# Side-chain swaps in a minibinder against a Plasmodium v-SNARE

The target was a putative vesicle transport v-SNARE protein from Plasmodium, possibly just one domain of it.

Target sequence: MITYSEYFDDYVEDLNRYLHKIKHSIYNITNKEDYNKTREYIFEAEKCIKQINIEINSLPKGSNKIINQL

Starting minibinder: SKEDEKRIKEIYKEIKKAGPDTPEALKLYLQIVIIIGDEGIDKGKELQKKGKEKGIDEDDLELIKELVELLKSAKKELEKAQKILEKKSQ

Predicted structure:
Amino acid sequence: MITYSEYFDDYVEDLNRYLHKIKHSIYNITNKEDYNKTREYIFEAEKCIKQINIEINSLPKGSNKIINQL
Amino acid sequence: SKEDEKRIKEIYKEIKKAGPDTPEALKLYLQIVIIIGDEGIDKGKELQKKGKEKGIDEDDLELIKELVELLKSAKKELEKAQKILEKKSQ
Repeated sequence: MITYSEYFDDYVEDLNRYLHKIKHSIYNITNKEDYNKTREYIFEAEKCIKQINIEINSLPKGSNKIINQL
Repeated sequence: SKEDEKRIKEIYKEIKKAGPDTPEALKLYLQIVIIIGDEGIDKGKELQKKGKEKGIDEDDLELIKELVELLKSAKKELEKAQKILEKKSQ
């Protein structure tokens, strides 16, 4: 059964994959469809980073909650 | 942050001026992602500093460190992608 830690590892792997796809797609841009694909990959990388930021904010479960006020 | 939100809104205005299917727009989209990643890096560094002072679990501190390093690596890759776009548009 998949745990929360395995779910988080998926975001890390996805981010690395989308970063690779961004670079590869930019090298090969030739038409409007290629621009659309590259923009889609950039958006997916953004989503991964947003989720990583949420996890950073939520990880200190056993600490004082001053950190959550930032 | 509020300053970052203002900067991102300004970048969206520049994307609209450049046209969404242009190399300039792609560079600007990459810049937005960099700004968002920097927020995570800054927050993670703050948690690492305050976590030592406040006794945050060492397992949590190690995960935060790994996430900050991932975000730093992602920032470098996004900056490389911007440089590729600059060369392609010249």

All structures and binding outcomes here were computational predictions, and none was measured.

## Leu47Ala + Leu70Asp

The candidate carrying Leu47Ala + Leu70Asp was far inferior by the score to the starting design, which remained the template, the best design so far. Binder Leu47 had rested against target Ile56 and Pro60, whereas alanine made no lasting contact. Binder Leu70 had covered target Val12 and Leu15, and aspartate kept only Val12. Both lost hydrophobic contact and a charge beside nonpolar residues could have hurt, but their effects were not separated.

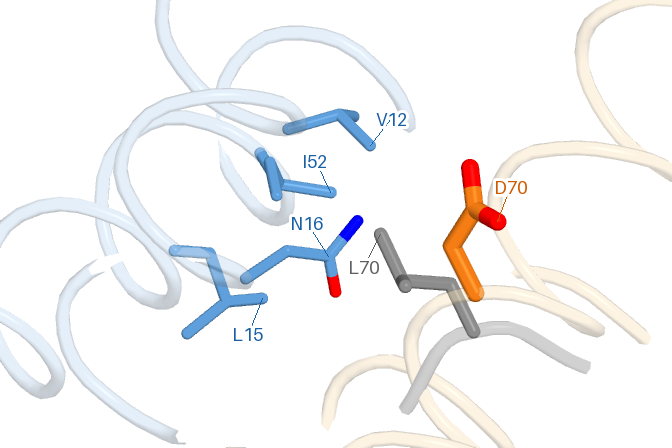
Binder Leu70Asp, with the old side chain in gray, the new one in orange, and target Val12, Leu15, Asn16 and Ile52 in blue. The close-ups each come from a single predicted structure, whose polar contacts are dashed; the text follows the consensus of the predictions, so the two can differ.

## Leu71Phe

Leu71Phe, in binder helix 3, scored as inferior to the template. The ring kept leucine's contacts with target Ile49 and Ile52 and added Leu15 and Asn53. Elsewhere, however, binder Leu47 lost target Pro60, binder Leu63 lost target Leu59, and the salt bridge from binder Glu77 to target Lys23 disappeared. Extra bulk in the middle of the interface may have disturbed the fit on either side.

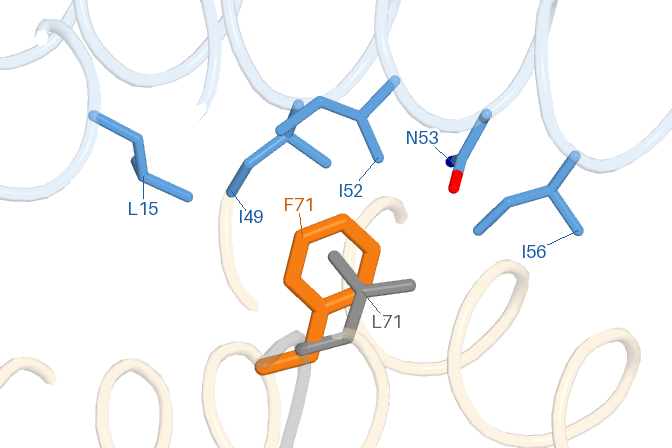
Binder Leu71Phe among target Leu15, Ile49, Ile52, Asn53 and Ile56.

## Val33Arg

With Val33Arg in helix 2, the candidate was markedly inferior by the score. Valine had sat against target Glu46, and with arginine the binder could not be placed reliably. Although arginine can pair with glutamate, its long side chain probably needed more room than this site offered.

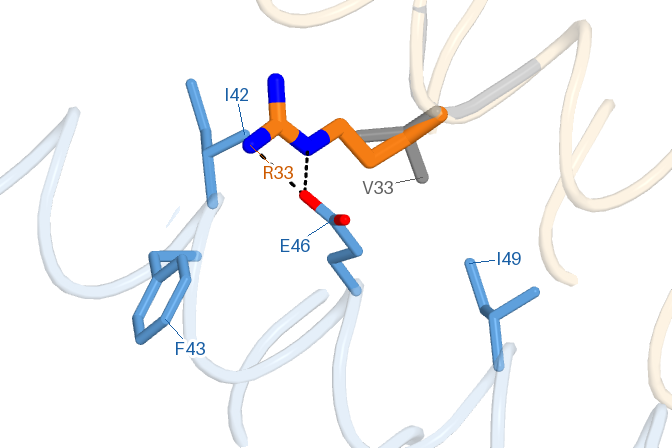
Binder Val33Arg with target Ile42, Phe43, Glu46 and Ile49.

## Glu77Asp + Leu85Val

The score rated Glu77Asp + Leu85Val, two shortenings in helix 3, inferior to the template. Aspartate preserved the salt bridge to target Lys23 and also lay against that residue, while valine still met target Ile26. Binder Asp21 lost its close packing with target Lys32. Since both swapped positions kept their partners, the contacts gave no clear explanation.

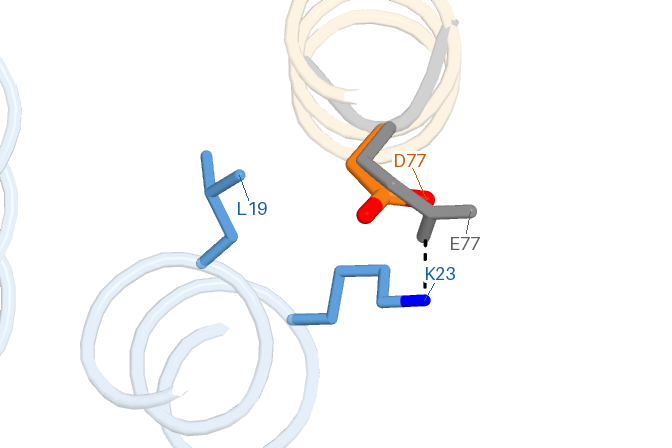
Binder Glu77Asp beside target Leu19 and Lys23.

## Thr22Ser + Lys43Ala

Thr22Ser + Lys43Ala proved far inferior by the score. Binder loop residue 22 went from grazing target Tyr35 to forming a backbone hydrogen bond with it. In helix 2, Lys43 had lain along target Ile56 and Asn57, which alanine hardly reached, and the salt bridge to target Lys23 also went. Losing lysine's long hydrocarbon stem was a plausible cause, though neither swap was tested alone.

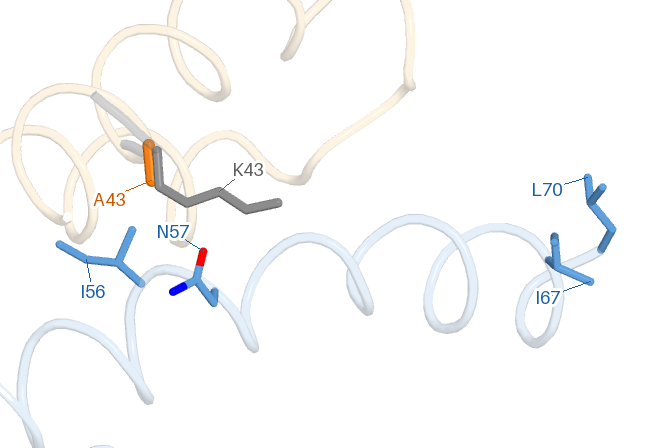
Binder Lys43Ala with the target's Ile56, Asn57, Ile67 and Leu70.

## Gly37Lys

By the score, Gly37Lys was greatly inferior to the template. This helix 2 glycine had only brushed target Ile49, and the lysine version gave no trustworthy model of the complex. Glycine can let helices approach closely, so a long, charged side chain may have had nowhere to go.

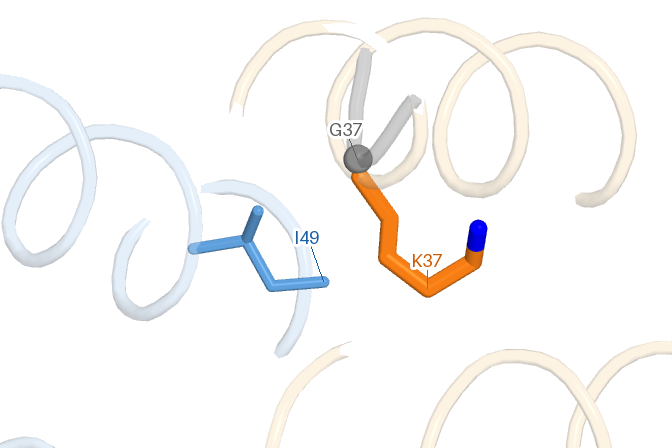
Binder Gly37Lys next to target Ile49.

## Leu26Val

Leu26Val, early in helix 2, gave an inferior score. Leucine had contacted target Tyr35, Thr38 and Arg39. Valine retained Tyr35 and picked up target Ile26 but let go of the other two, suggesting that the shorter, beta-branched side chain filled this site less well.

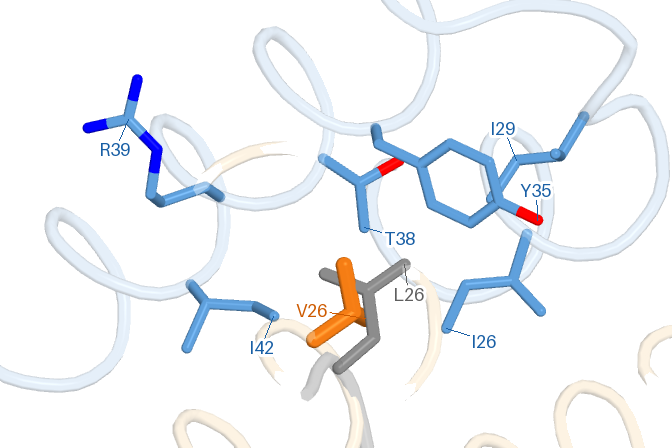
Binder Leu26Val among target Ile26, Ile29, Tyr35, Thr38, Arg39 and Ile42.

## Leu26Phe

At the same position, Leu26Phe was far inferior to the template by the score. Leucine had fitted against target Tyr35, Thr38 and Arg39, but phenylalanine left the binding arrangement uncertain. Taken with the valine result, this pointed to a site that preferred leucine's size and shape over hydrophobicity alone.

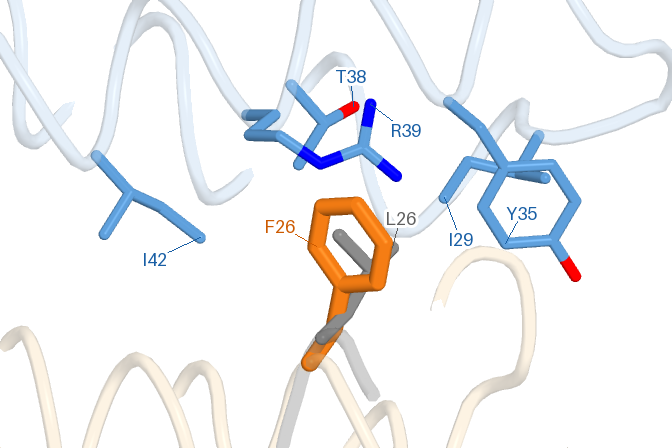
Binder Leu26Phe with target Ile29, Tyr35, Thr38, Arg39 and Ile42.

## Leu30Phe

The Leu30Phe candidate came out inferior by the score. From helix 2, leucine had touched target Ile42, and phenylalanine reached Ile22 and Ile26 as well. These were chemically suitable partners for a ring, so the contacts did not explain the decline. Touching more residues did not guarantee a better design.

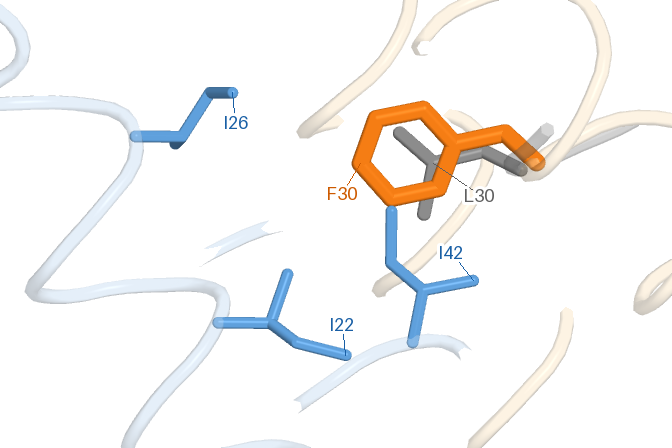
Binder Leu30Phe facing target Ile22, Ile26 and Ile42.

## Ile36Val + Leu85Asp

Combining Ile36Val + Leu85Asp produced a greatly inferior score. Binder Ile36 had leaned on target Glu46 and Lys50, with a backbone hydrogen bond to Asn53, while binder Leu85 had met target Ile26. The new complex was too uncertain to read contacts from. A carboxylate facing isoleucine looked like the harsher change, but the shortening at position 36 could also have mattered.

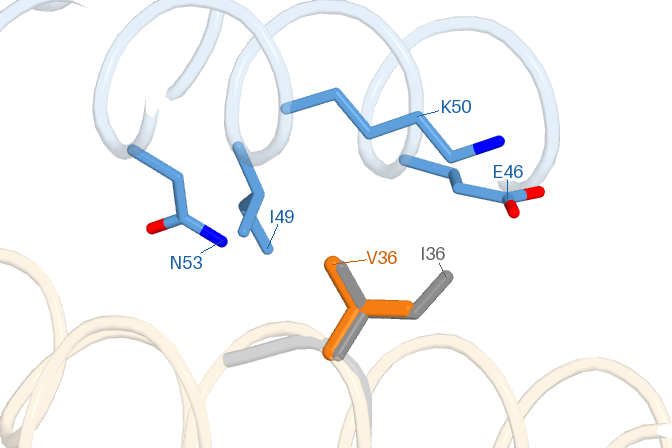
Binder Ile36Val near target Glu46, Ile49, Lys50 and Asn53.

## Val33Phe

Val33Phe was inferior by a wide margin on the score. Valine had fitted against target Glu46, whereas no dependable placement emerged with phenylalanine. Arginine had done the same despite very different chemistry, which made excess size the likeliest shared problem.

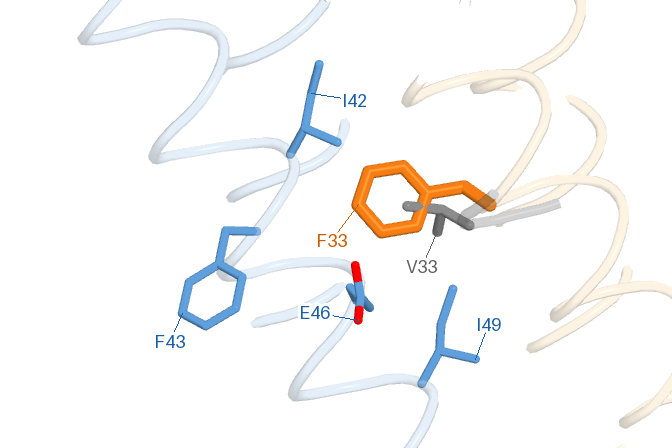
Binder Val33Phe, laid onto the earlier design's pose, with target Ile42, Phe43, Glu46 and Ile49.

## Val33Thr

The score placed Val33Thr as inferior to the template, though less severely than the larger replacements. Threonine, close to valine in shape, kept the contact with target Glu46. Exchanging a methyl for a hydroxyl may have carried a desolvation cost, suggesting that the site preferred a residue both compact and nonpolar.

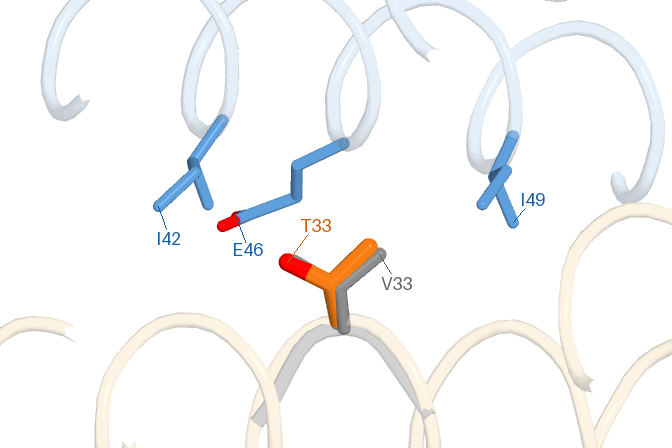
Binder Val33Thr beside target Ile42, Glu46 and Ile49.

## Leu85Gln

Near the end of helix 3, Leu85Gln was inferior by the score. Leucine's contact with target Ile26 dwindled to a faint touch. Binder Thr22 gained a backbone hydrogen bond to target Tyr35, but binder Glu77 lost its salt bridge with target Lys23. A polar amide was probably a poorer cover for the target's isoleucine.

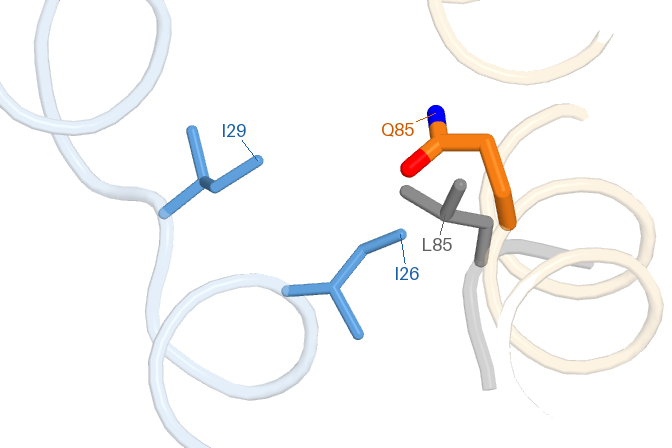
Binder Leu85Gln with target Ile26 and Ile29.

## Gly44Ser + Leu70Gln

Gly44Ser + Leu70Gln scored as far inferior to the template. Serine, like glycine, only skimmed target Ile56. Glutamine at binder position 70 held target Val12 but lost Leu15, just as aspartate had. That repetition suggested a need for a hydrophobic side chain there, although both polar replacements came with a second swap.

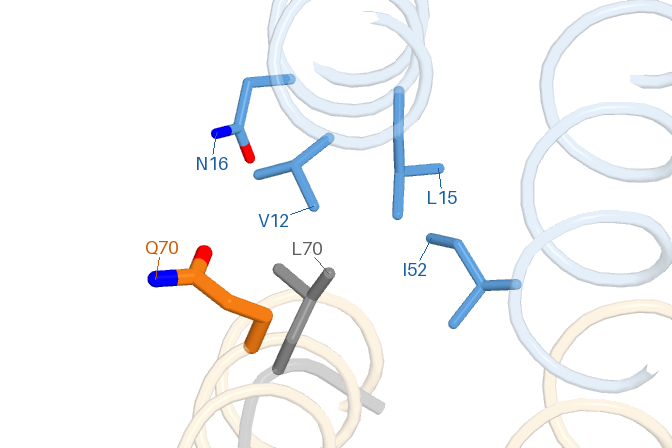
Binder Leu70Gln among target Val12, Leu15, Asn16 and Ile52.

## Tyr29Leu

Tyr29Leu, in helix 2, was superior by the score and became the new template. Leucine kept tyrosine's partners, target Arg39 and Ile42. Binder Asp21 shifted its packing from target Lys32 to Tyr35, binder Leu70 gained target Ile52, and binder Leu26 lost target Arg39. The smaller side chain may have let the helices settle more comfortably together. Subsequent candidates carried Leu29.

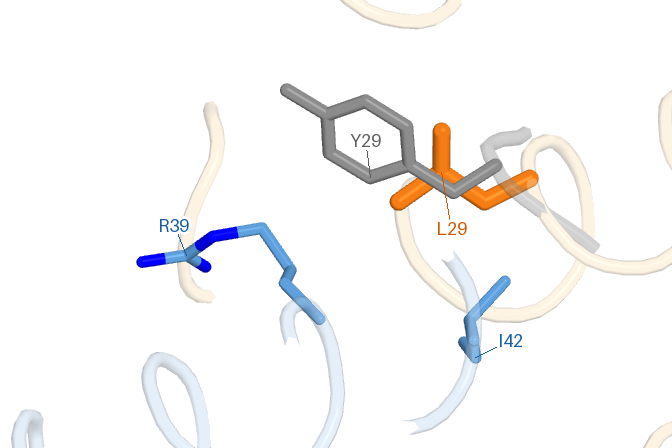
Binder Tyr29Leu against target Arg39 and Ile42.

## Lys9Ala

Adding Lys9Ala left the score essentially level with the Tyr29Leu template, and the swap was not kept. Neither lysine nor alanine at this helix 1 position made persistent contact with the target, consistent with a site outside the interface.

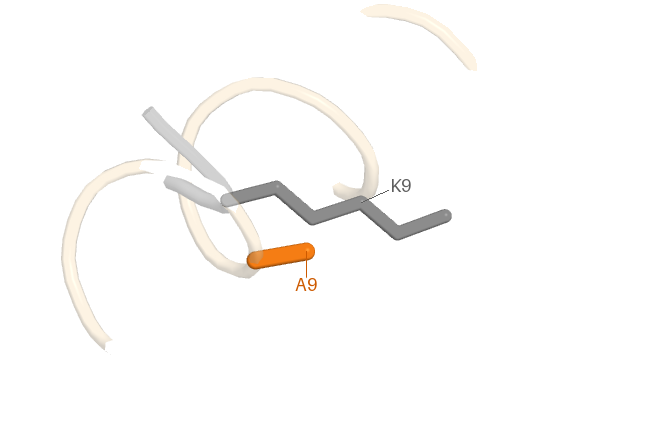
Binder Lys9Ala, with no target residue near enough to be drawn.

## Gly44Glu

Gly44Glu made the candidate far inferior by the score. Glycine in helix 2 had been in marginal contact with target Ile56, and glutamate found no stable partner. Binder Ile36 gained target Ile49, while binder Glu77 lost target Leu19. Added bulk or charge near the hydrophobic Ile56 may have shifted the fit, but these modest contact changes did not account for so large a drop.

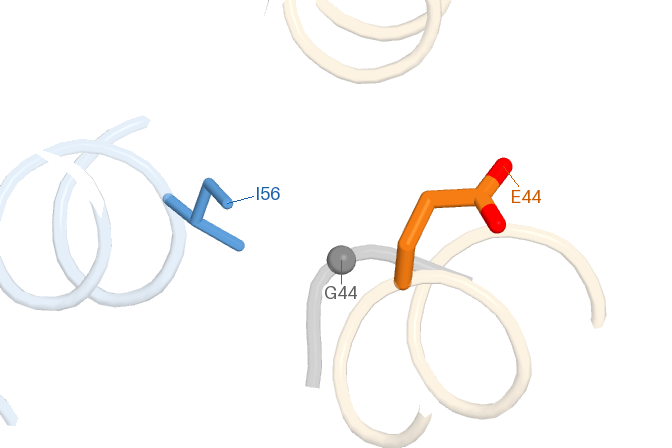
Binder Gly44Glu next to target Ile56.

## Leu30Pro + Leu63Arg

Together, Leu30Pro + Leu63Arg were inferior to the template on the score. Proline still touched target Ile42. In helix 3, Leu63 had contacted target Phe8 and Leu59, and arginine gave up Phe8 while forming salt bridges with target Asp9 and Glu55. Several contacts elsewhere also shifted. Proline may have strained helix 2, or the lost hydrophobic contact may have mattered, so the value of the salt bridges remained unknown.

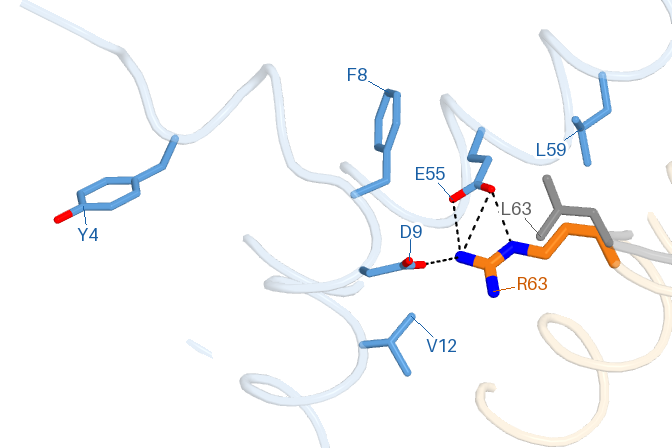
Binder Leu63Arg with target Tyr4, Phe8, Asp9, Val12, Glu55 and Leu59.

## Asp60Asn + Ala81Phe

Asp60Asn + Ala81Phe earned a superior score, and both helix 3 swaps joined the template. Binder Asp60 had scarcely reached target Leu59, whereas asparagine rested against it and hydrogen-bonded to its backbone. Binder Ala81 had only grazed target Ile22 and Ile26, while phenylalanine spread across Leu19, Ile22, Lys23 and Ile26. Nearby, binder Glu77 lost target Leu19.

Both changes made chemical sense: an amide can donate a hydrogen bond that a carboxylate cannot, and a ring can cover hydrophobic surface that alanine leaves open. Either or both could have supplied the gain.

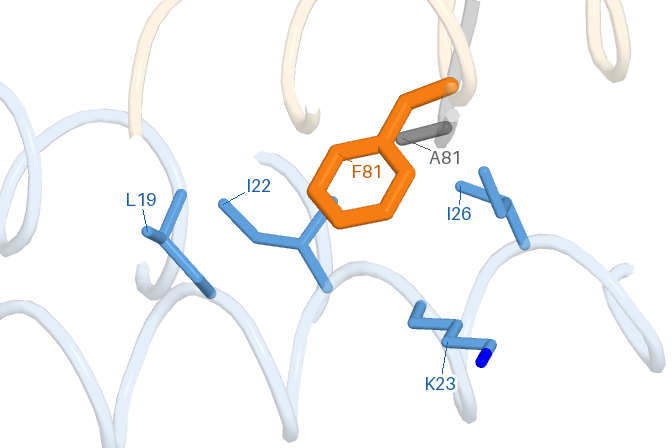
Binder Ala81Phe facing target Leu19, Ile22, Lys23 and Ile26.

## Tyr29Leu + Asp60Asn + Ala81Phe

The best design overall carried these three swaps. It was far superior to the start by the score, and its interface was predicted with confidence.

Final sequence: SKEDEKRIKEIYKEIKKAGPDTPEALKLLLQIVIIIGDEGIDKGKELQKKGKEKGIDEDNLELIKELVELLKSAKKELEKFQKILEKKSQ

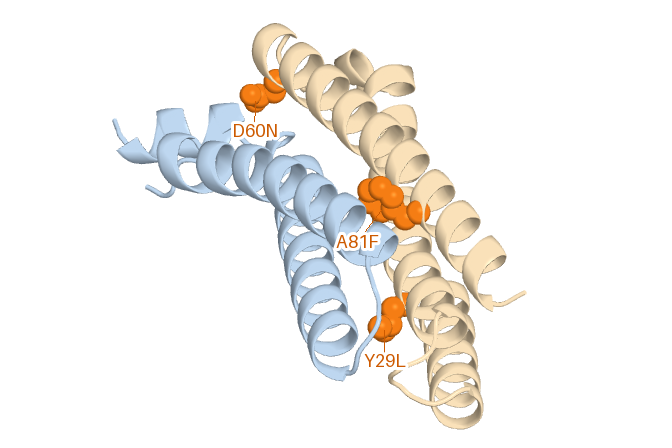
The whole final complex, with the target in pale blue, the binder in pale orange, and side chains that differ from the start as orange spheres.

## What this target wanted from a binder

The predictions favored a largely hydrophobic face built from binder helices 2 and 3. On helix 2, that meant leucines at 26, 29 and 30 against the target stretch from Tyr35 to Ile42, a compact valine at 33, and glycine retained at 37 and 44. Binder Ile36, Lys43 and Leu47 extended this face, although they were changed only in pairs. In the preceding loop, binder Pro20 and Asp21 made polar contacts with target Arg39.

On helix 3, the favored design used leucines at 63, 67, 70, 71, 78 and 85, with isoleucines at 64 and 84, to cover the target's nonpolar residues, though several of these were never varied. It also combined an aromatic ring at 81, facing target Leu19, Ile22 and Ile26, with a neutral amide at 60 beside the backbone of target Leu59.

The predictions disfavored phenylalanine at binder positions 26, 30, 33 and 71, long charged residues at 33, 37 and 44, a shorter side chain at 26, and polar replacements at 33, 85 and probably 70. Extra contacts alone were a poor guide: the only added ring that was kept replaced an alanine that had hardly reached a hydrophobic patch.